# Substitutions in a minibinder against Elongin-B

Elongin-B is a ubiquitin-like protein that partners Elongin-C in several ubiquitin ligase complexes. The binder explored here is a 70-residue miniprotein.

Target sequence: MTQSYQDVFLMIRRHKTTIFTDAKESSTVFELKRIVEGILKRPPDEQRLYKDKQLLDEDGKTLGECGFTSQTARPQAPATVVLDLYS

Starting binder: MNLKFYIVTDPADFDLEDELDREIIREAGELLGLLTAARKAGDEAAFERLDKQMRELVERVEKEMKARYQ

Predicted structure:
């Protein structure tokens, strides 16, 4: 089933709040920012997302292109995304 | 639509080196994975049971975090 191969599980961490979410490897950085917007009410252009201290600076890149894989972003050990908000 | 939930850990963040916090993260991630599988399977009874377990986990963890710094 292609669904299992494409699912990644993420923790998005910011200031005493941790968001747990599933996503597709084919979903984009922008789509992840929309998830954050729904919870924290801050638009994508006020968000910076980081993987391993590297800024994810292309909203159109897929999570797979950023290095999130179903093998490394597992339910029991979700991959970490750090969120920073512009002041 | 993605499945998502959040935990407010005020007054501190999860500590990924702390065994209790790592277990909470494991529990939360496992429940999310099971919810994803139940949705894909169309198993509404399982989804509702797991969703209730997730809400209970969130409530428990938020209370525990506040109690640490009471």
């Amino acid at each position: 089933m292609t669904q299992s191969y494409q699912d990644v599980f993420l923790m998005i961490r910011r200031h005493k709040t941790t968001i747990f979410t599933d996503a597709k490897e084919s979903s984009t950085v922008f789509e992840l920012k929309r998830i954050v917007e729904g919870i924290l009410k801050r638009p994508p252009d006020e968000q910076r997302l980081y993987k391993d201290k590297q800024l994810l600076d292309e909203d159109g890149k897929t999570l797979g292109e950023c290095g999130f894989t179903s093998q490394t972003a597992r339910p029991q050990a979700p991959a970490t995304v750090v969120l920073d908000l512009y002041s | 639509m993605n499945l998502k939930f959040y935990i407010v850990t005020d007054p501190a963040d999860f500590d990924l080196e702390d065994e209790l916090d790592r277990e909470i993260i494991r529990e939360a991630g496992e429940l999310l994975g099971l919810l994803t599988a139940a949705r894909k399977a169309g198993d509404e009874a399982a989804f509702e049971r797991l969703d209730k377990q997730m809400r209970e986990l969130v409530e428990r963890v938020e209370k525990e975090m506040k109690a640490r710094y009471q």

The target site includes strand residues Thr17 to Asp22, with Asp7, Phe9, Met11 and Arg13 on a neighboring strand. Around them lie helical Ile35 and Ile39 and loops carrying Lys16, Pro75, Gln76 and Pro78. The binder meets this surface with its first strand, the flanking loops and its first helix.

All structures and outcomes here come from computation, with no affinity measured. Each mutant is built on, and compared with, the template: the best design so far.

## 1. L3V/Y6D

Assuming the binder acquires L3V/Y6D, the complex is predicted to be far less stable. In the template, the binder's loop residue Leu3 forms backbone hydrogen bonds with target Thr21 and Asp22, while its strand residue Tyr6 rests against target Thr17, Ile19 and Ile39. The mutant cannot be placed reliably on the target. A charged aspartate may suit this largely nonpolar patch poorly, but the two substitutions cannot be judged separately.

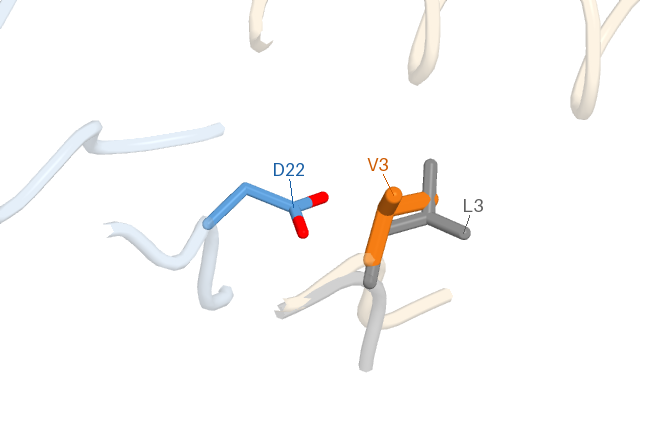
L3V near target Asp22, with the old side chain gray, the new one orange and target residues blue. These views use one predicted model apiece and draw its polar contacts as dashes; the text follows the consensus of the predictions, so the two can differ.

## 2. L3P/D10T

With L3P/D10T in place, predicted binding rises. Proline has no backbone NH to donate, and binder Pro3 keeps no steady target contact. In the loop after the strand, binder Thr10 trades aspartate's packing and salt bridge with target Lys16 for a backbone hydrogen bond to it.

The neighbors rearrange too. Binder Asn2 loses its contacts, Lys4 hydrogen-bonds to target Thr21 through its backbone, Phe5 reaches target Ile39, and Tyr6 pairs with the backbone of target Phe20. The strand appears to have slid by one residue, perhaps into a better fit. Neither substitution can take sole credit, and both enter the template.

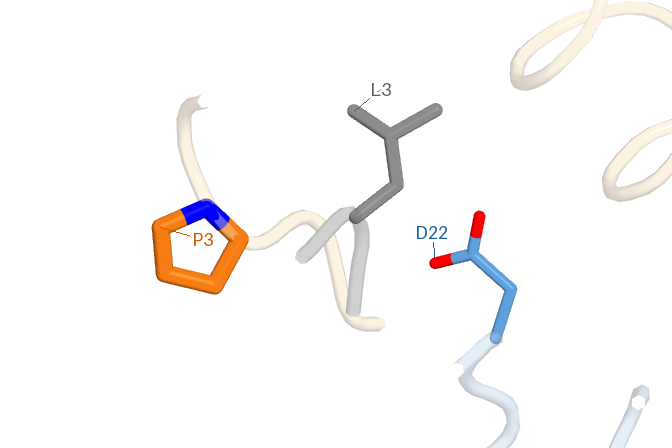
L3P beside target Asp22.

## 3. E30H/G33L

The binding outlook for E30H/G33L is likely negative. On the binder's helix, Glu30 lies against target Gln76, whereas His30 only grazes target Pro75. Binder Leu33 packs against target Phe9 and Pro75, which glycine hardly reaches, but binder Thr36 loses its packing with that Phe9. The added bulk may displace useful contacts, though either substitution could be responsible.

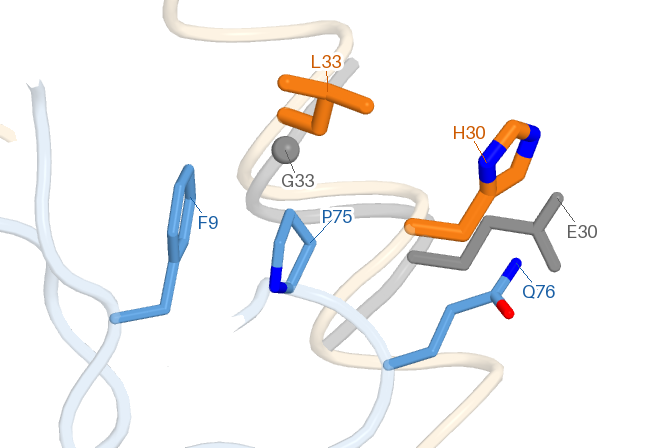
G33L and E30H with target Phe9, Pro75 and Gln76.

## 4. E30I

In the E30I mutant, predicted recognition of the target is improved over the template. Binder Ile30 leans on target Gln76, just as glutamate does, so no new partner explains the gain. A nonpolar side chain may simply be easier to shield from water here than a carboxylate. E30I is carried forward.

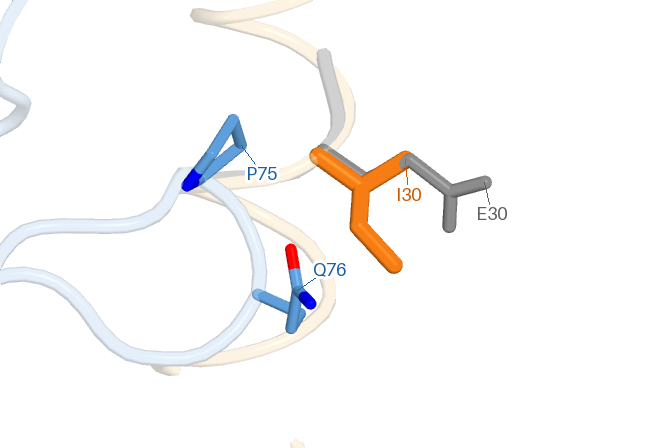
E30I with target Pro75 and Gln76.

## 5. F5D

Mutant F5D shows diminished binding in the prediction. Phe5, on the binder's strand, packs against target Ile19 and Ile39. Aspartate keeps the Ile39 contact and hydrogen-bonds to target Thr21, but loses Ile19. The new bond probably does not repay the cost of putting a charge beside hydrophobic side chains.

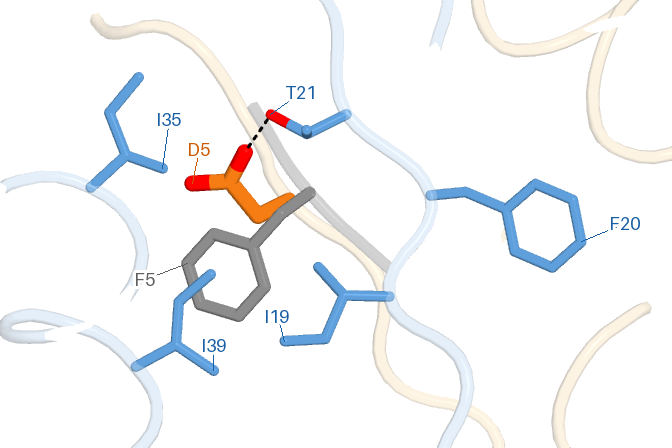
F5D with target Ile19, Phe20, Thr21, Ile35 and Ile39.

## 6. Y6F

Y6F leaves the binder's predicted hold on the target far looser than the template's. Binder Phe6 retains tyrosine's backbone pairing with target Phe20 and even adds packing against it. Only a hydroxyl group has been removed, and the contacts do not explain so large a loss.

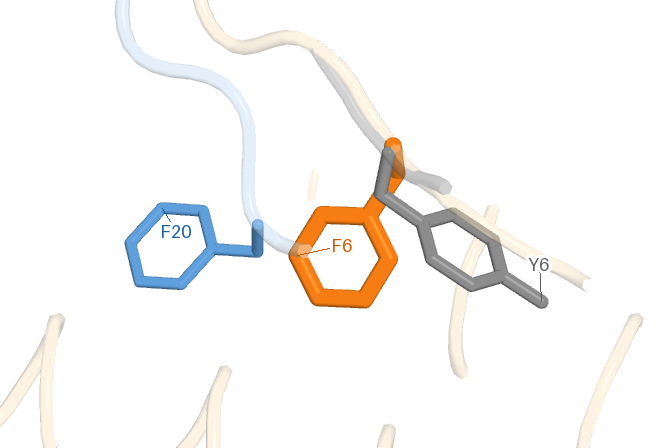
Y6F beside target Phe20.

## 7. L32D

Should the binder acquire L32D, the complex is expected to be much less stable. Leu32 projects from the binder's helix onto target Phe9, Phe20 and Thr21. With aspartate, no dependable binding arrangement emerges. A short, charged side chain presumably cannot replace leucine's hydrophobic fit against the aromatic rings.

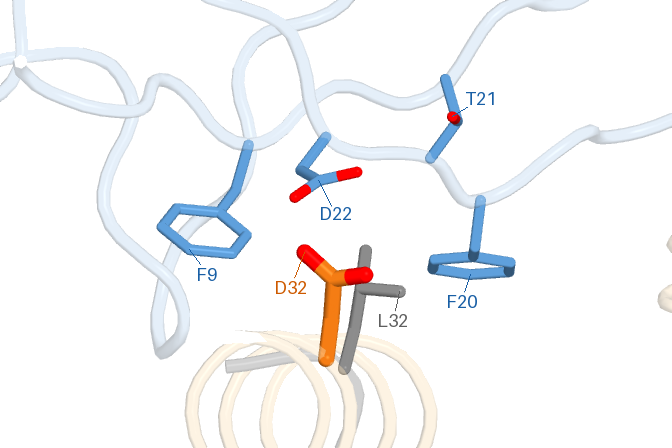
L32D, with the mutant laid onto the template's pose, near target Phe9, Phe20, Thr21 and Asp22.

## 8. I25M

With I25M in place, modelled binding falls. The binder's helical Ile25 touches target Met11, Phe20 and Pro78, while methionine keeps only Met11. Both side chains are hydrophobic, so the compact, branched shape of isoleucine seems to be what spans this patch.

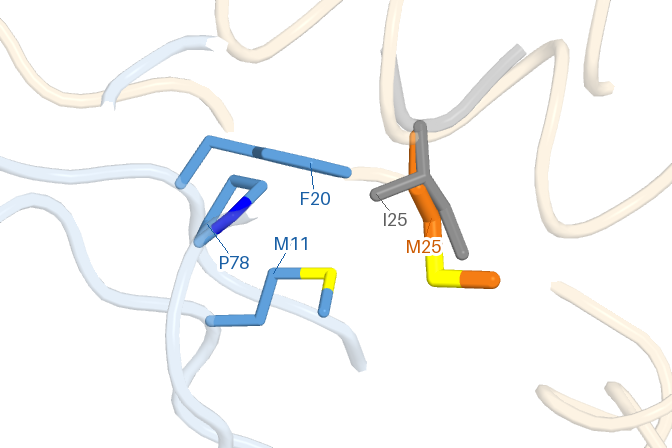
I25M with target Met11, Phe20 and Pro78.

## 9. F14S

For F14S, the binding outlook is likely neutral. Binder Phe14, in the loop between strand and helix, packs against target Thr18 and Phe20 and makes a backbone hydrogen bond to target Arg13. Serine gives these up and merely brushes target His15. Even an aromatic residue with visible contacts can apparently be dispensable. Without a gain, the template keeps Phe14.

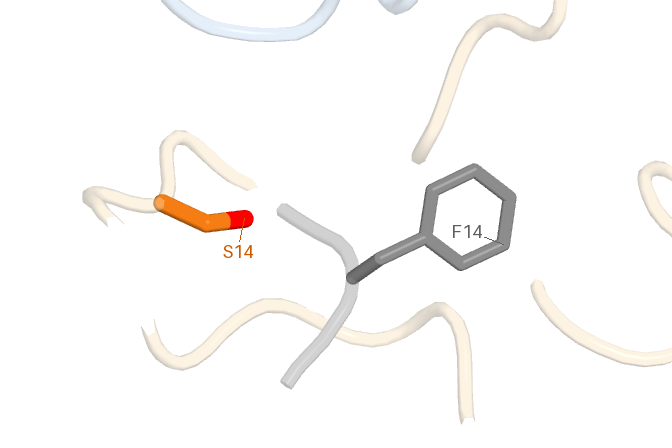
F14S, with the old binder laid onto the new pose and no target residue close enough to draw.

## 10. L32I

In the L32I mutant, computed recognition of the target is far poorer than in the template. Binder Ile32 still meets target Phe9 and Phe20 but loses Thr21. Isoleucine branches closer to the backbone, which may spoil the fit and suits a helix less well. Together with L32D, this suggests that the position needs leucine's shape as well as its hydrophobicity.

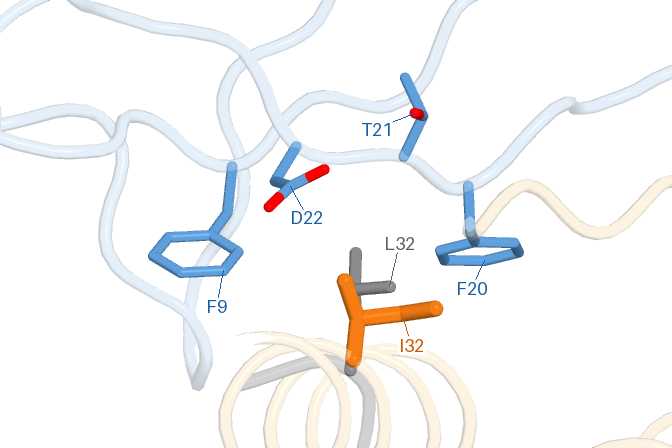
L32I with target Phe9, Phe20, Thr21 and Asp22.

## 11. F14M

Mutant F14M has diminished predicted binding. Binder Met14 loses phenylalanine's contacts and only skims target Arg13, and binder Ile25 no longer packs against target Phe20. Since serine is tolerated here, the missing ring is an insufficient explanation. The disturbance at Ile25 is a more plausible cause, echoing I25M.

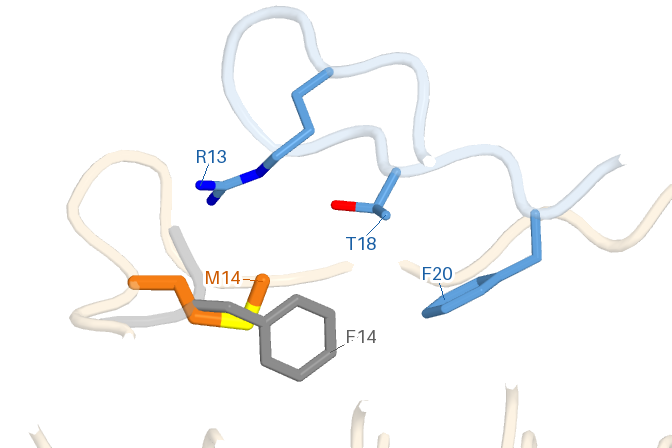
F14M with target Arg13, Thr18 and Phe20.

## 12. F5W

F5W leaves the binder's expected grip about as it was, and the template is unchanged. Binder Trp5 keeps phenylalanine's contact with target Ile39 but not with Ile19. Aspartate also loses Ile19 and fares worse, so nonpolar bulk at this position probably matters more than that particular contact.

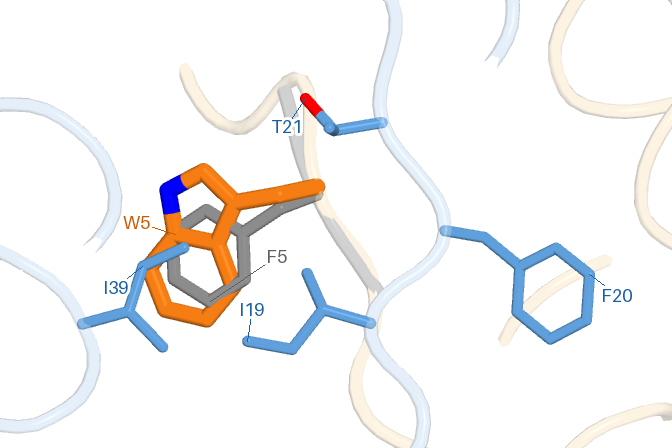
F5W with target Ile19, Phe20, Thr21 and Ile39.

## 13. K4R/A28E

Assuming the binder acquires K4R/A28E, the modelled complex is far less stable. In the template, binder Lys4 makes a backbone hydrogen bond to target Thr21, and the helical Ala28 sits against target Phe20. The mutant finds no convincing placement. Forcing a larger, charged glutamate against that ring is a plausible cause, although arginine's part is not isolated.

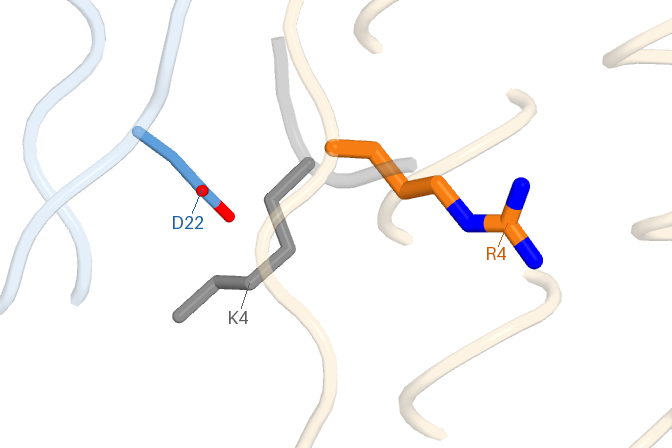
K4R near target Asp22.

## 14. K4I

With K4I in place, predicted binding rises. Binder Ile4 keeps lysine's backbone hydrogen bond to target Thr21 and adds backbone pairing and packing with target Asp22. Binder Pro3 now also rests on target Ile35. Isoleucine favors an extended backbone, which may help the strand pairing continue into this loop. K4I joins the template.

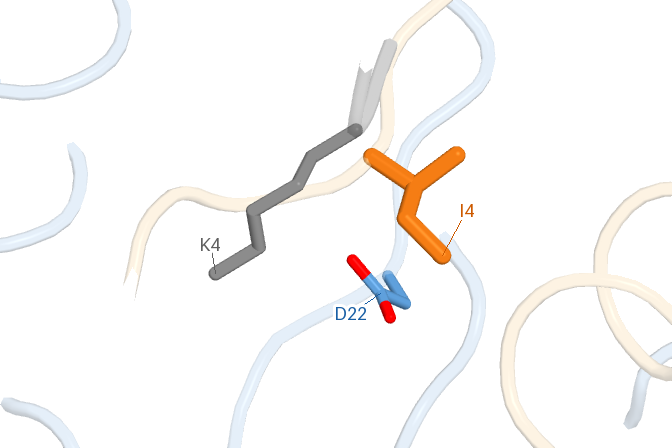
K4I beside target Asp22.

## 15. T9I

The outlook for T9I binding is likely neutral. Thr9, on the binder's strand, has only slight contact with target Lys16, and isoleucine just reaches Lys16 and Thr17. Binder Phe5 gains packing with target Thr21, without evident benefit. Position 9 seems too peripheral for the extra hydrophobicity to count, and threonine stays.

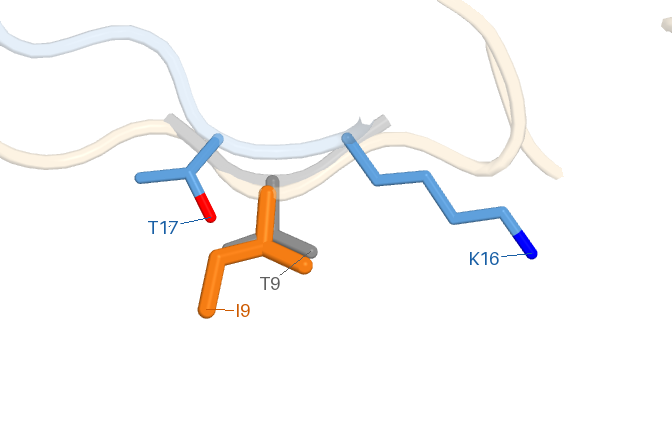
T9I with target Lys16 and Thr17.

## 16. K40H

In the K40H mutant, predicted recognition is about equal to the template's. The binder's helical Lys40 forms a salt bridge with target Asp7 but also lies near the like charge of target Lys24. Histidine makes only glancing contact with target Ser4, Asp7 and Lys24. Losing an attraction and a repulsion together may roughly balance out, and Lys40 is retained.

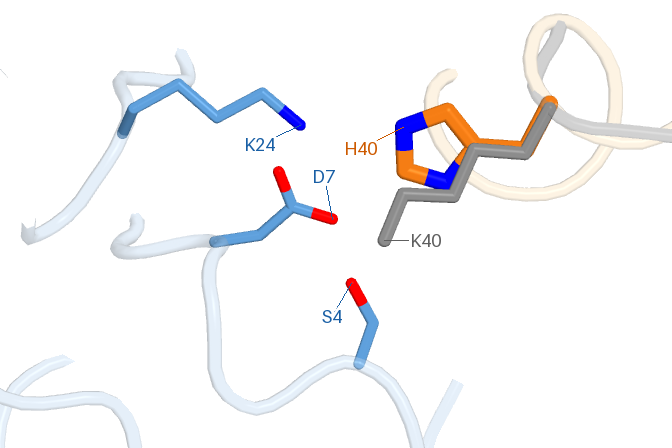
K40H with target Ser4, Asp7 and Lys24.

## 17. G29L

Mutant G29L shows greatly diminished binding in the prediction. Gly29, on the binder's helix, lies just within reach of target Pro75 and Pro78. Leucine packs against both and against target Phe20, but binder Arg26 loses its contact with target Gln76. The helix probably approaches too closely here to accommodate a bulky side chain, however hydrophobic.

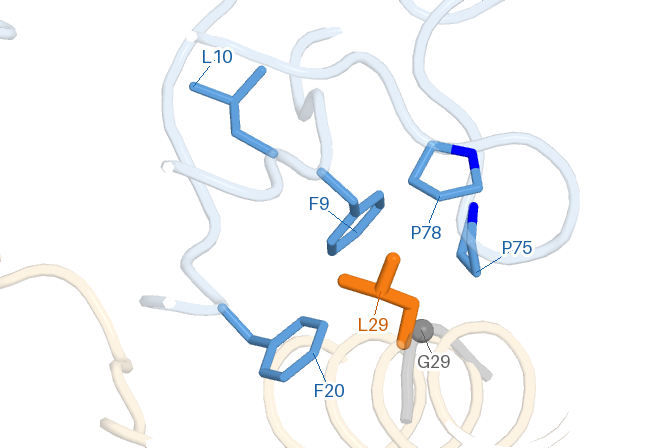
G29L with target Phe9, Leu10, Phe20, Pro75 and Pro78.

## The final design and what the target favors

The best design carries L3P/K4I/D10T/E30I. It is predicted to bind far better than the starting binder, and its interface is modelled with confidence.

Final binder: MNPIFYIVTTPADFDLEDELDREIIREAGILLGLLTAARKAGDEAAFERLDKQMRELVERVEKEMKARYQ

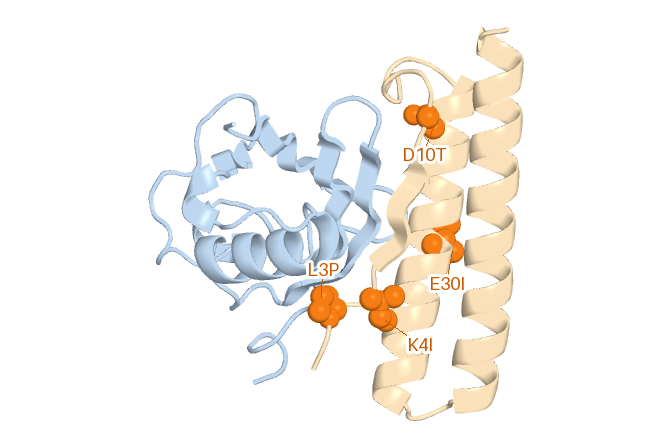
The whole final complex, with the target pale blue, the binder pale orange and the side chains that differ from the start as orange spheres.

The predictions favor an extended binder segment whose Ile4, Tyr6, Val8 and Thr10 pair through their backbones with target Asp22, Phe20, Thr18 and Lys16, respectively. Binder position 4 prefers isoleucine to lysine, and position 6 strongly prefers tyrosine to phenylalanine, for reasons that remain unclear. Position 5 accepts either phenylalanine or tryptophan against target Ile39. Pro3 and Thr10 are supported as a pair.

On the binder's helix, the predictions favor closely fitting nonpolar residues: Leu32 against target Phe9, Phe20 and Thr21, Ile25 across target Met11, Phe20 and Pro78, and Ile30 against target Gln76. Binder position 29 is best left as glycine, and small residues look prudent at 28 and 33, though those were changed only in double mutants. There is more freedom at binder positions 9 and 40, and position 14 tolerates serine but not methionine.

The predictions argue against acidic side chains on the target's hydrophobic patches, bulk where the helix comes close, and assuming that a chemically similar residue will fit equally well.